Designing a minibinder against a bacterial dienelactone hydrolase

The target was a bacterial dienelactone hydrolase with this sequence: MRNRYVASVLNKAGFATLLFDLLTPEEEANRATVFDIGLLANRLVDVTGWLARRPGTAGLPVGYFGASTGAGAALAAAADERVEIAAVVSRGGRPDLAGTRLADVTAPTLLIVGGRDEQVLELNRQAKAAMTAECTISVIDGATHLFEEAGTLEQAAAQARDWFTRHVTGRPDAP

The starting binder had this sequence: MPSIEEDERFFDPETDEYRTIYSLYDEDGNLLATFEMSYLAGAGPRRLVADSFAGPADREDEARR

Predicted structure:
Amino acid sequence: MRNRYVASVLNKAGFATLLFDLLTPEEEANRATVFDIGLLANRLVDVTGWLARRPGTAGLPVGYFGASTGAGAALAAAADERVEIAAVVSRGGRPDLAGTRLADVTAPTLLIVGGRDEQVLELNRQAKAAMTAECTISVIDGATHLFEEAGTLEQAAAQARDWFTRHVTGRPDAP
Amino acid sequence: MPSIEEDERFFDPETDEYRTIYSLYDEDGNLLATFEMSYLAGAGPRRLVADSFAGPADREDEARR
């Protein structure tokens, strides 16, 4: 439900969204697969390539939004030479899981973290330190890892919307 | 080469959105993932965001590691 709420906020702002479950139900039951960032990123890259080939979406700018391990997958995918990603937003994420790929990300990146989520905040600071592209940490006061506290998911969604509105634009250098 | 199939397309009158369900398959025909594309009916897709997740979160353990 939290992922669909964010998608609806983005839809109302004029974005088409892909709500993307990166694993089958059988794979979701396996914790090692949930943390297999290479697998997750490859699936995201594959679908991004399909968007680039599909007539209804070819040429449209693409941003990535991810939560938790999905954020690690989004950043690892954004670093992949096979895709061109205009922006990344992480909500309560583990961008640190993208590891050495973080230095290869060129997309402007927003890392949204709950103020009560101190262990995750430290991991996000470490990920930011490894980034070479624009990277901003935003702390939402009162939020924990899941953003279940009143107003906190709404704030995160609004920040994501504003970041994507700012950075997911047409190709400015295209003739 | 993996393949993507459109499974279903419908209009949601509560949100005024078109929604299309897709399945991603490997070369052997095994299902790898599903995703849903959504956008407001009047606007059409002009900018895209992939909103990805990997199953129900064991998120508390992640925060402590």

Every structure and effect on binding described here is a computed prediction, and none was measured.

The first mutant, P2Q+V49Y+E62A+A63G, was predicted to underperform the starting design, which stayed as the template (the best design so far, on which each new mutant was built). Binder V49, on strand 4, had sat against target L10, F15 and F164. Tyrosine also reached target A7, T17 and F65, while binder R47 and F53 lost some packing. The ring may have crowded the strand, though it cannot be separated from the other swaps: Q2 settled against target D46, and positions 62 and 63 made no steady contact.

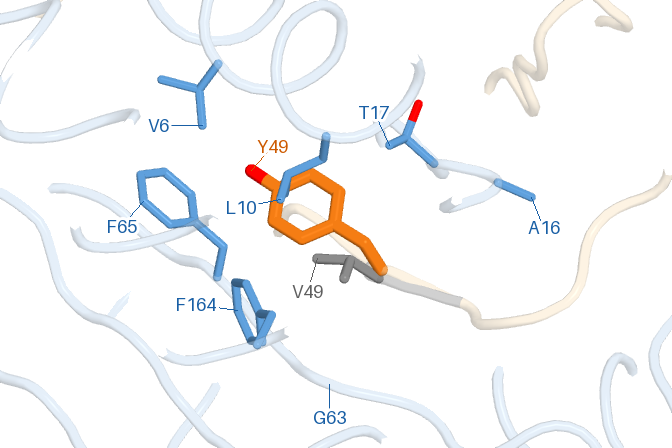
V49Y near target L10, F15's neighbor A16, F65 and F164, with the old side chain gray, the new one orange and target residues blue. Only one of the repeated predictions is pictured each time, with dashes for its possible hydrogen bonds; some don't hold up in repeat predictions, and the text doesn't count them.

The A63N variant was expected to bind on par with the template and was not kept. Neither side chain at this loop position held a steady contact with the target, which probably explains the indifference.

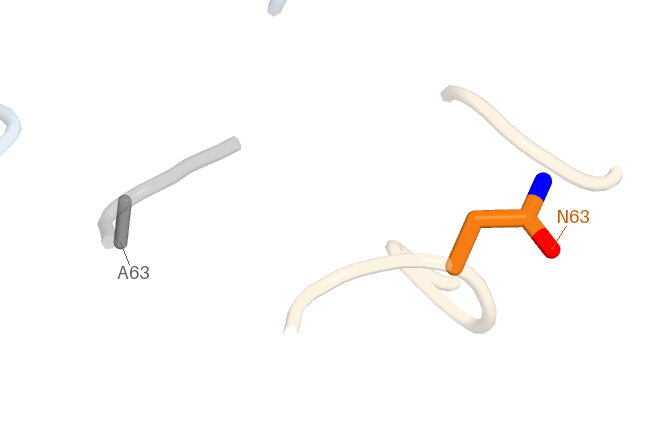
A63N, with the old binder laid onto the new pose and no target residue close enough to draw.

For this binder, A50I was predicted to help binding, and it became the template. Alanine on strand 4 had made backbone hydrogen bonds to target G63 and F65 but packed only against Y64. Isoleucine kept all of that and extended to target L18, F20, L44, L51 and V62. It apparently filled a hydrophobic space that a methyl group had left open, with a branched side chain well suited to a strand.

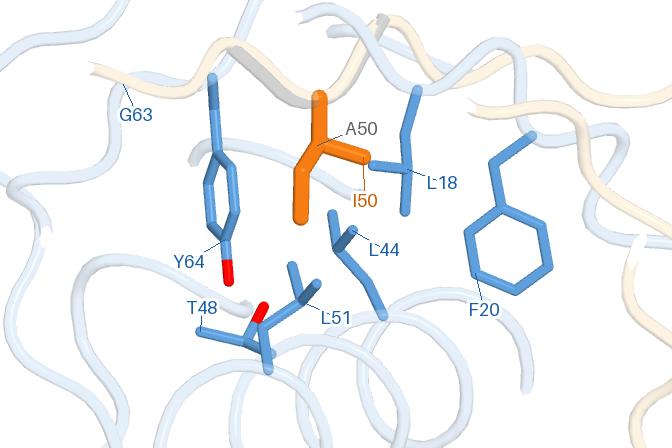
A50I among target L18, F20, L44, L51 and Y64.

R47Q+F53Y+E60P+E62M was likely detrimental to binding and was dropped. On strand 4, Q47 lost arginine's hydrogen bond to the backbone of target V168, and Y53 no longer packed against target L19. In the binder's helix, P60 picked up target L146 as position 62 let go of it. Proline can also strain a helix, so there were several plausible causes.

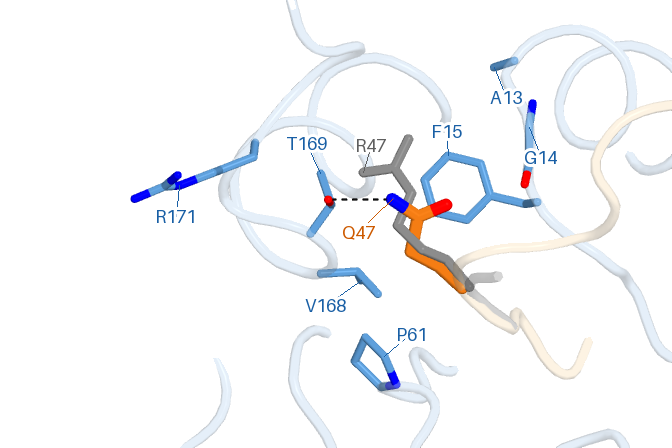
R47Q beside target F15, P61 and V168.

With E17D+A33L+F35H+Y39R, predicted affinity fell far below the template's, and the mutant was discarded. It could not be placed reliably on the target, so only the old contacts are informative. Binder E17 had touched target N11, while on strand 3, A33 lay against target F20, Y39 against A16, and F35 against L18, F20, V47 and W50. Adding bulk and polarity along that mostly hydrophobic surface may have spoiled the fit.

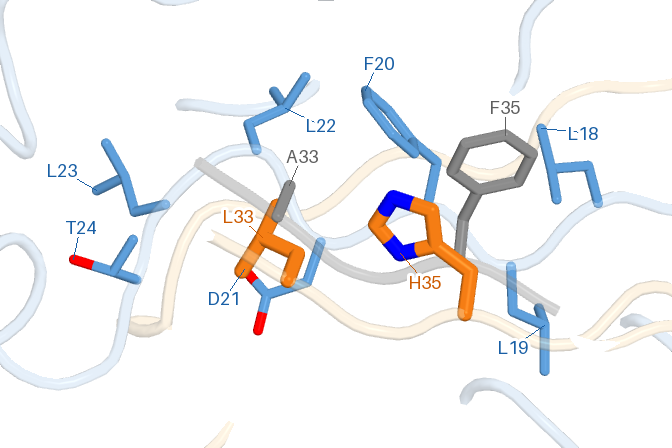
F35H and A33L near target L18, F20 and L22.

The binder bearing T34R+M37L+L48I+G55E outperformed the template in the prediction and replaced it. The contacts hardly explain why. I48 kept leucine's packing against target L51, T57, L60 and V62, L37 stayed on target L18, and R34 and E55 only grazed the surface. Binder D61 gained target L146, but no single swap could be credited.

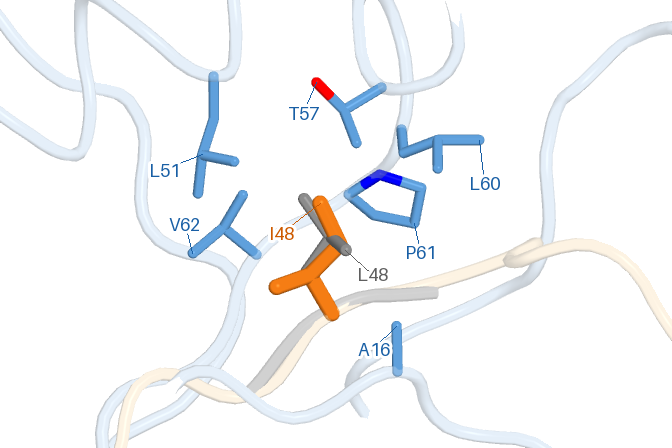
L48I against target L51, T57, L60 and V62.

The F35L+L37D+V49I+E60R variant was expected to bind more weakly, so the template stood. Leucine at 35 lost target L18 and W50, and D37 put a charge against the hydrophobic L18. I49 kept valine's contacts and added target G63. Reversing the charge at 60 traded a salt bridge with target R91 for one with E28. The poorer hydrophobic match on strand 3 was a reasonable suspect, though it was not tested alone.

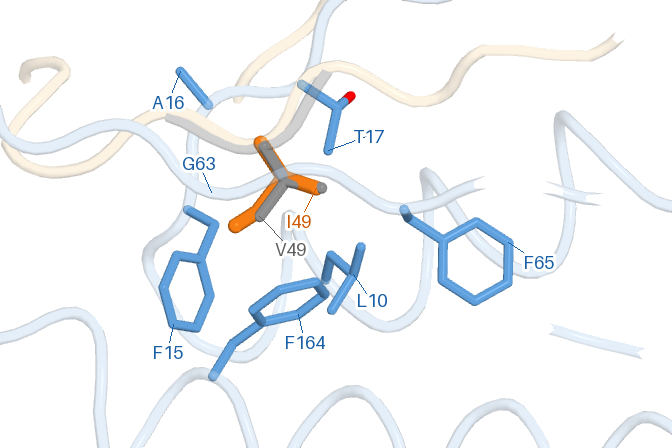
V49I near target L10, F15, G63 and F164.

E36L was modelled as binding-neutral and was not adopted. Glutamate on strand 3 had formed a salt bridge with target R4. Leucine gave that up, packed against target L19 and kept the backbone hydrogen bond to it, while binder D58 found a salt bridge with target R2. Either the gains offset the loss or the original bridge was worth little.

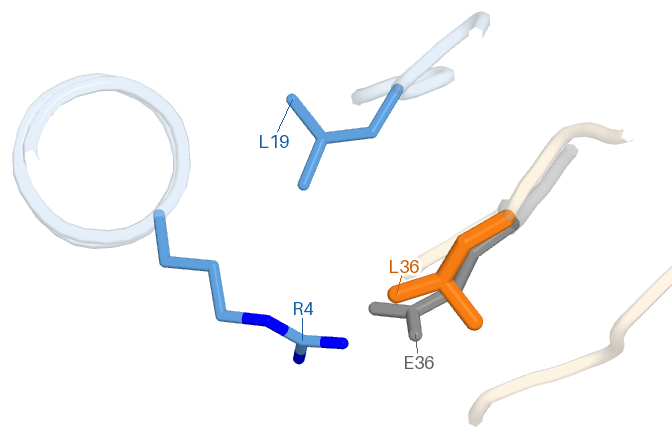
E36L beside target R4 and L19.

P2T+S52A+E60D was likely beneficial for binding and was carried forward. On strand 4, A52 gave up serine's hydrogen bond to the backbone of target G70 but stayed against L22 and L44, and binder A54 and E55 gained packing on target L22, L23 and V34. D60 lost target R91 and L146, and position 2 remained peripheral. Alanine may have suited its leucine neighbors better than a hydroxyl did, but the gain belonged to the whole set.

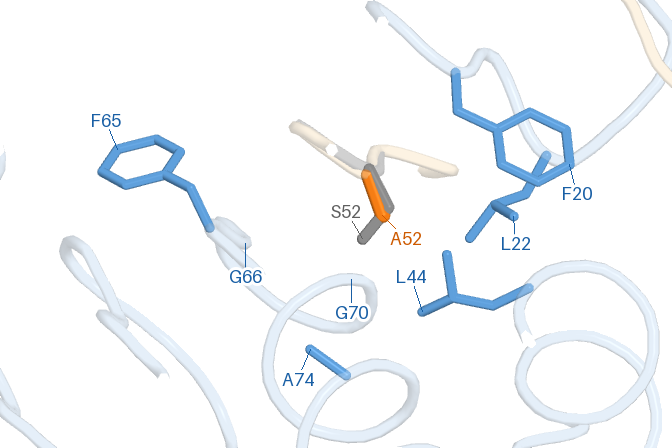
S52A near target L22, L44, F65 and G70.

F35E left predicted affinity greatly diminished and was rejected. Phenylalanine had covered target L18, F20, V47 and W50. Glutamate reached only L18 and F20, and binder I50 also lost target F20. This lone swap showed how sensitive the position was, presumably because it both removed a large ring and pressed a charge against a hydrophobic patch.

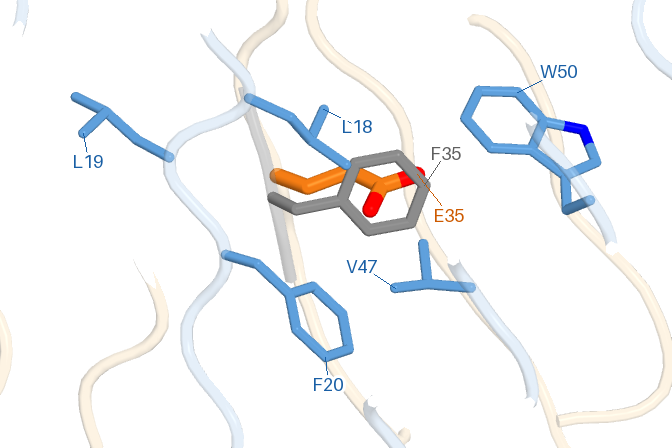
F35E facing target L18, F20, V47 and W50.

The binder bearing E36K was predicted to perform like the template, which was retained. Lysine lost the salt bridge to target R4 but kept the backbone bond to L19, and binder E17 took over the pairing with R4. Since both leucine and lysine were tolerated, position 36 seemed to contribute mainly through its backbone.

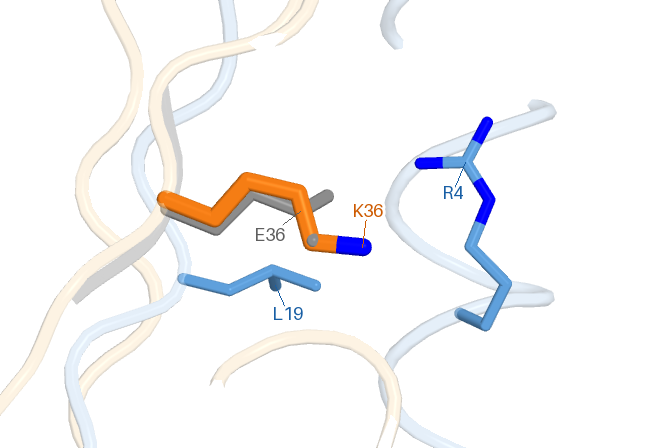
E36K beside target R4 and L19.

The D51L variant was expected to bind about as well as the template and was set aside. Both residues made the strand 4 backbone bonds to target L18 and F20 and touched L19 and F65. Leucine added target V6, A7, L10 and T17, but binder F53 lost its packing on target F20 and D21, and binder A54 lost L23. What was gained at one position may have been paid for farther along the chain.

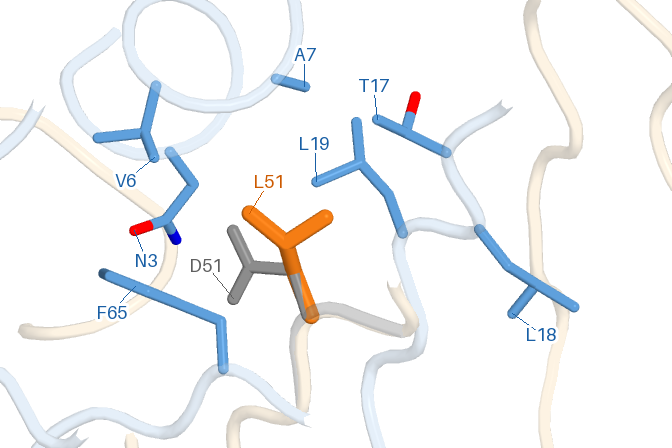
D51L among target V6, A7, T17, L19 and F65.

R47K was neutral for binding in the prediction, leaving the template unchanged. Lysine lost the hydrogen bonds to the backbone of target T165 and V168, yet still lay along F15 and P61 and kept its backbone bond to A16. Arginine's side-chain hydrogen bonds therefore looked dispensable.

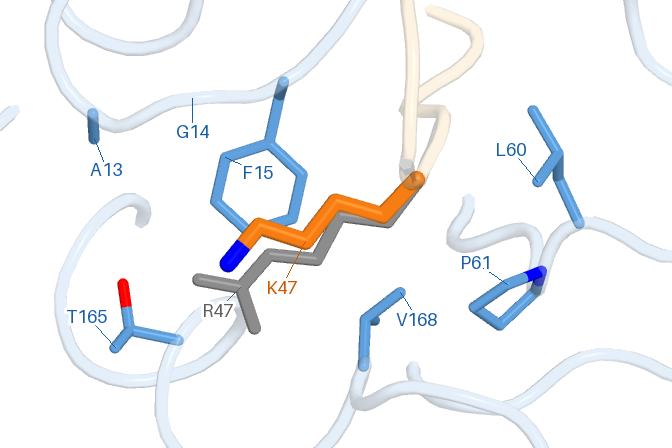
R47K near target F15, P61, T165 and V168.

L40N+I50V+F53Y+D60T was likely detrimental relative to the template and went no further. V50 retained target L18 and Y64 but fell short of F20, L44, L51 and V62. N40 loosened its hold on target N11, Y53 kept phenylalanine's contacts, and T60 had no steady partner. The result fitted the earlier gain from filling the space at 50, although the other swaps may have contributed.

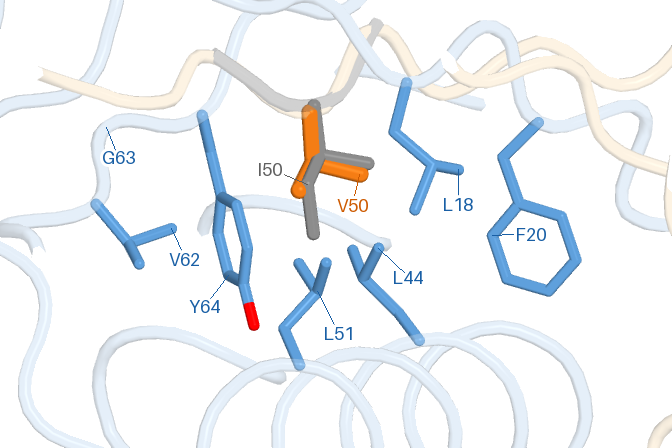
I50V among target L18, F20, L44, L51 and V62.

With R34T+L37M+I50A+E55G, all returns to starting residues, predicted affinity diminished, and the template stayed. T34 regained a backbone bond to target D21, and M37 packed against target L18 and W50. However, G55 lost target V34 and a hydrogen bond to S68, and A50 packed only against Y64 again. Given the earlier test of A50I alone, emptying that space probably accounted for part of the decline.

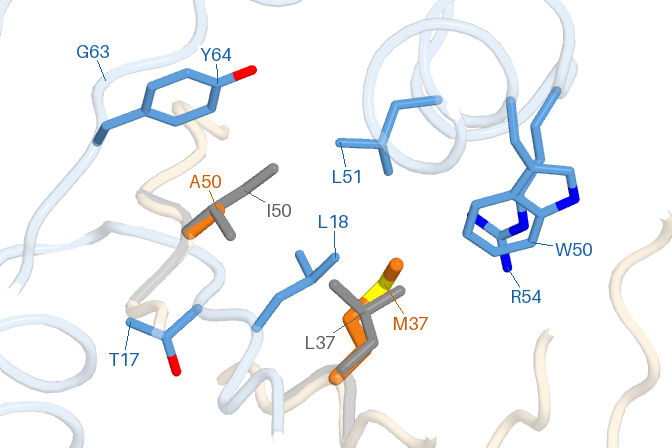
I50A and L37M near target L18, W50, L51 and Y64.

The binder bearing L31I+Y39L+P56L+R59M was predicted to underperform the template by a wide margin and was abandoned. In the helix, M59 lost arginine's salt bridges to target D21 and E28, and L56 shifted from target E28 to R31 and V34. L39 only brushed target A16, where tyrosine had packed, and position 31 stayed marginal. Binder S38 and I48 lost contacts too, suggesting a disturbance that spread across the interface.

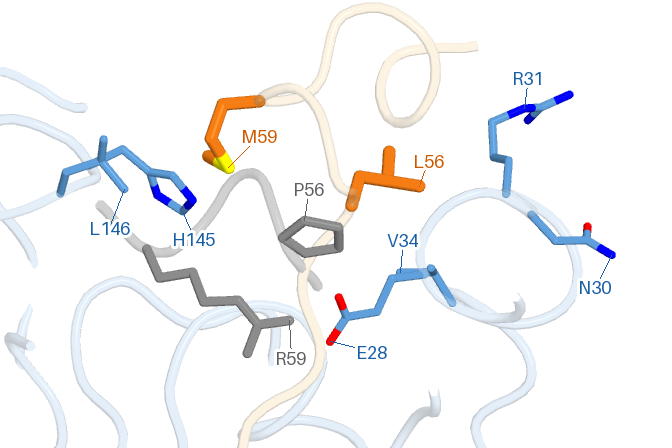
R59M and P56L near target E28, R31 and V34, with the old binder laid onto the new pose.

The P45I variant was expected to bind more strongly and became the template. Proline, in the loop before strand 4, had touched target A16 and L60. Isoleucine kept only A16, and binder R47 lost its hydrogen bond to target T165. The contacts do not account for the gain, though releasing proline's constraint on the backbone might have helped.

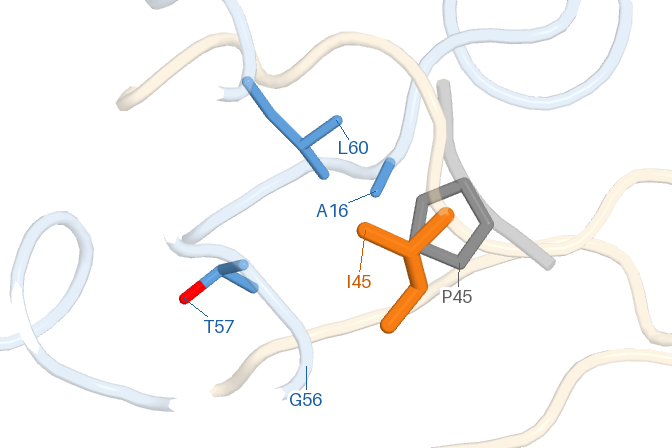
P45I near target A16, T57 and L60.

That mutant was the best overall and was predicted to bind far better than the start, with a confidently modelled interface. It carried P2T+T34R+M37L+P45I+L48I+A50I+S52A+G55E+E60D, giving this sequence: MTSIEEDERFFDPETDEYRTIYSLYDEDGNLLARFELSYLAGAGIRRIVIDAFAEPADRDDEARR

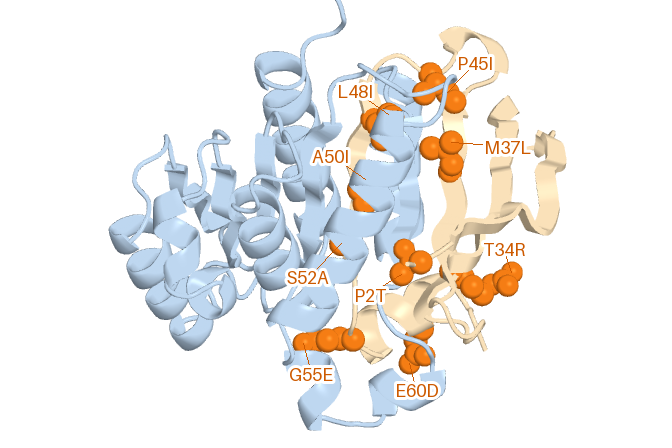
The final complex, with the target pale blue, the binder pale orange and side chains that differ from the start as orange spheres.

The predictions favored a binder that paired backbone to backbone with the target's strands: binder strand 3 ran along target T17 to D21, and strand 4 bonded to A16 to L22 and P61 to F65. On that framework, the clearest preferences were a large hydrophobic ring at binder 35, covering target V47 and W50, and isoleucine at 50, filling the space by target F20, L44 and L51. Isoleucine also beat proline at 45. The best design had branched hydrophobic residues at 48 and 49, alanine at 52, phenylalanine at 53 and R59 paired with target E28, though these were only varied in combination. Positions 36, 47, 51 and 63 tolerated their single swaps without benefit.

The predictions argued most clearly against a charge at 35 and too small a side chain at 50. More tentatively, they disfavored larger residues at 49, tyrosine at 53, and replacing Y39 or R59. Extra contacts alone did not guarantee better predicted binding, especially when neighboring residues lost theirs.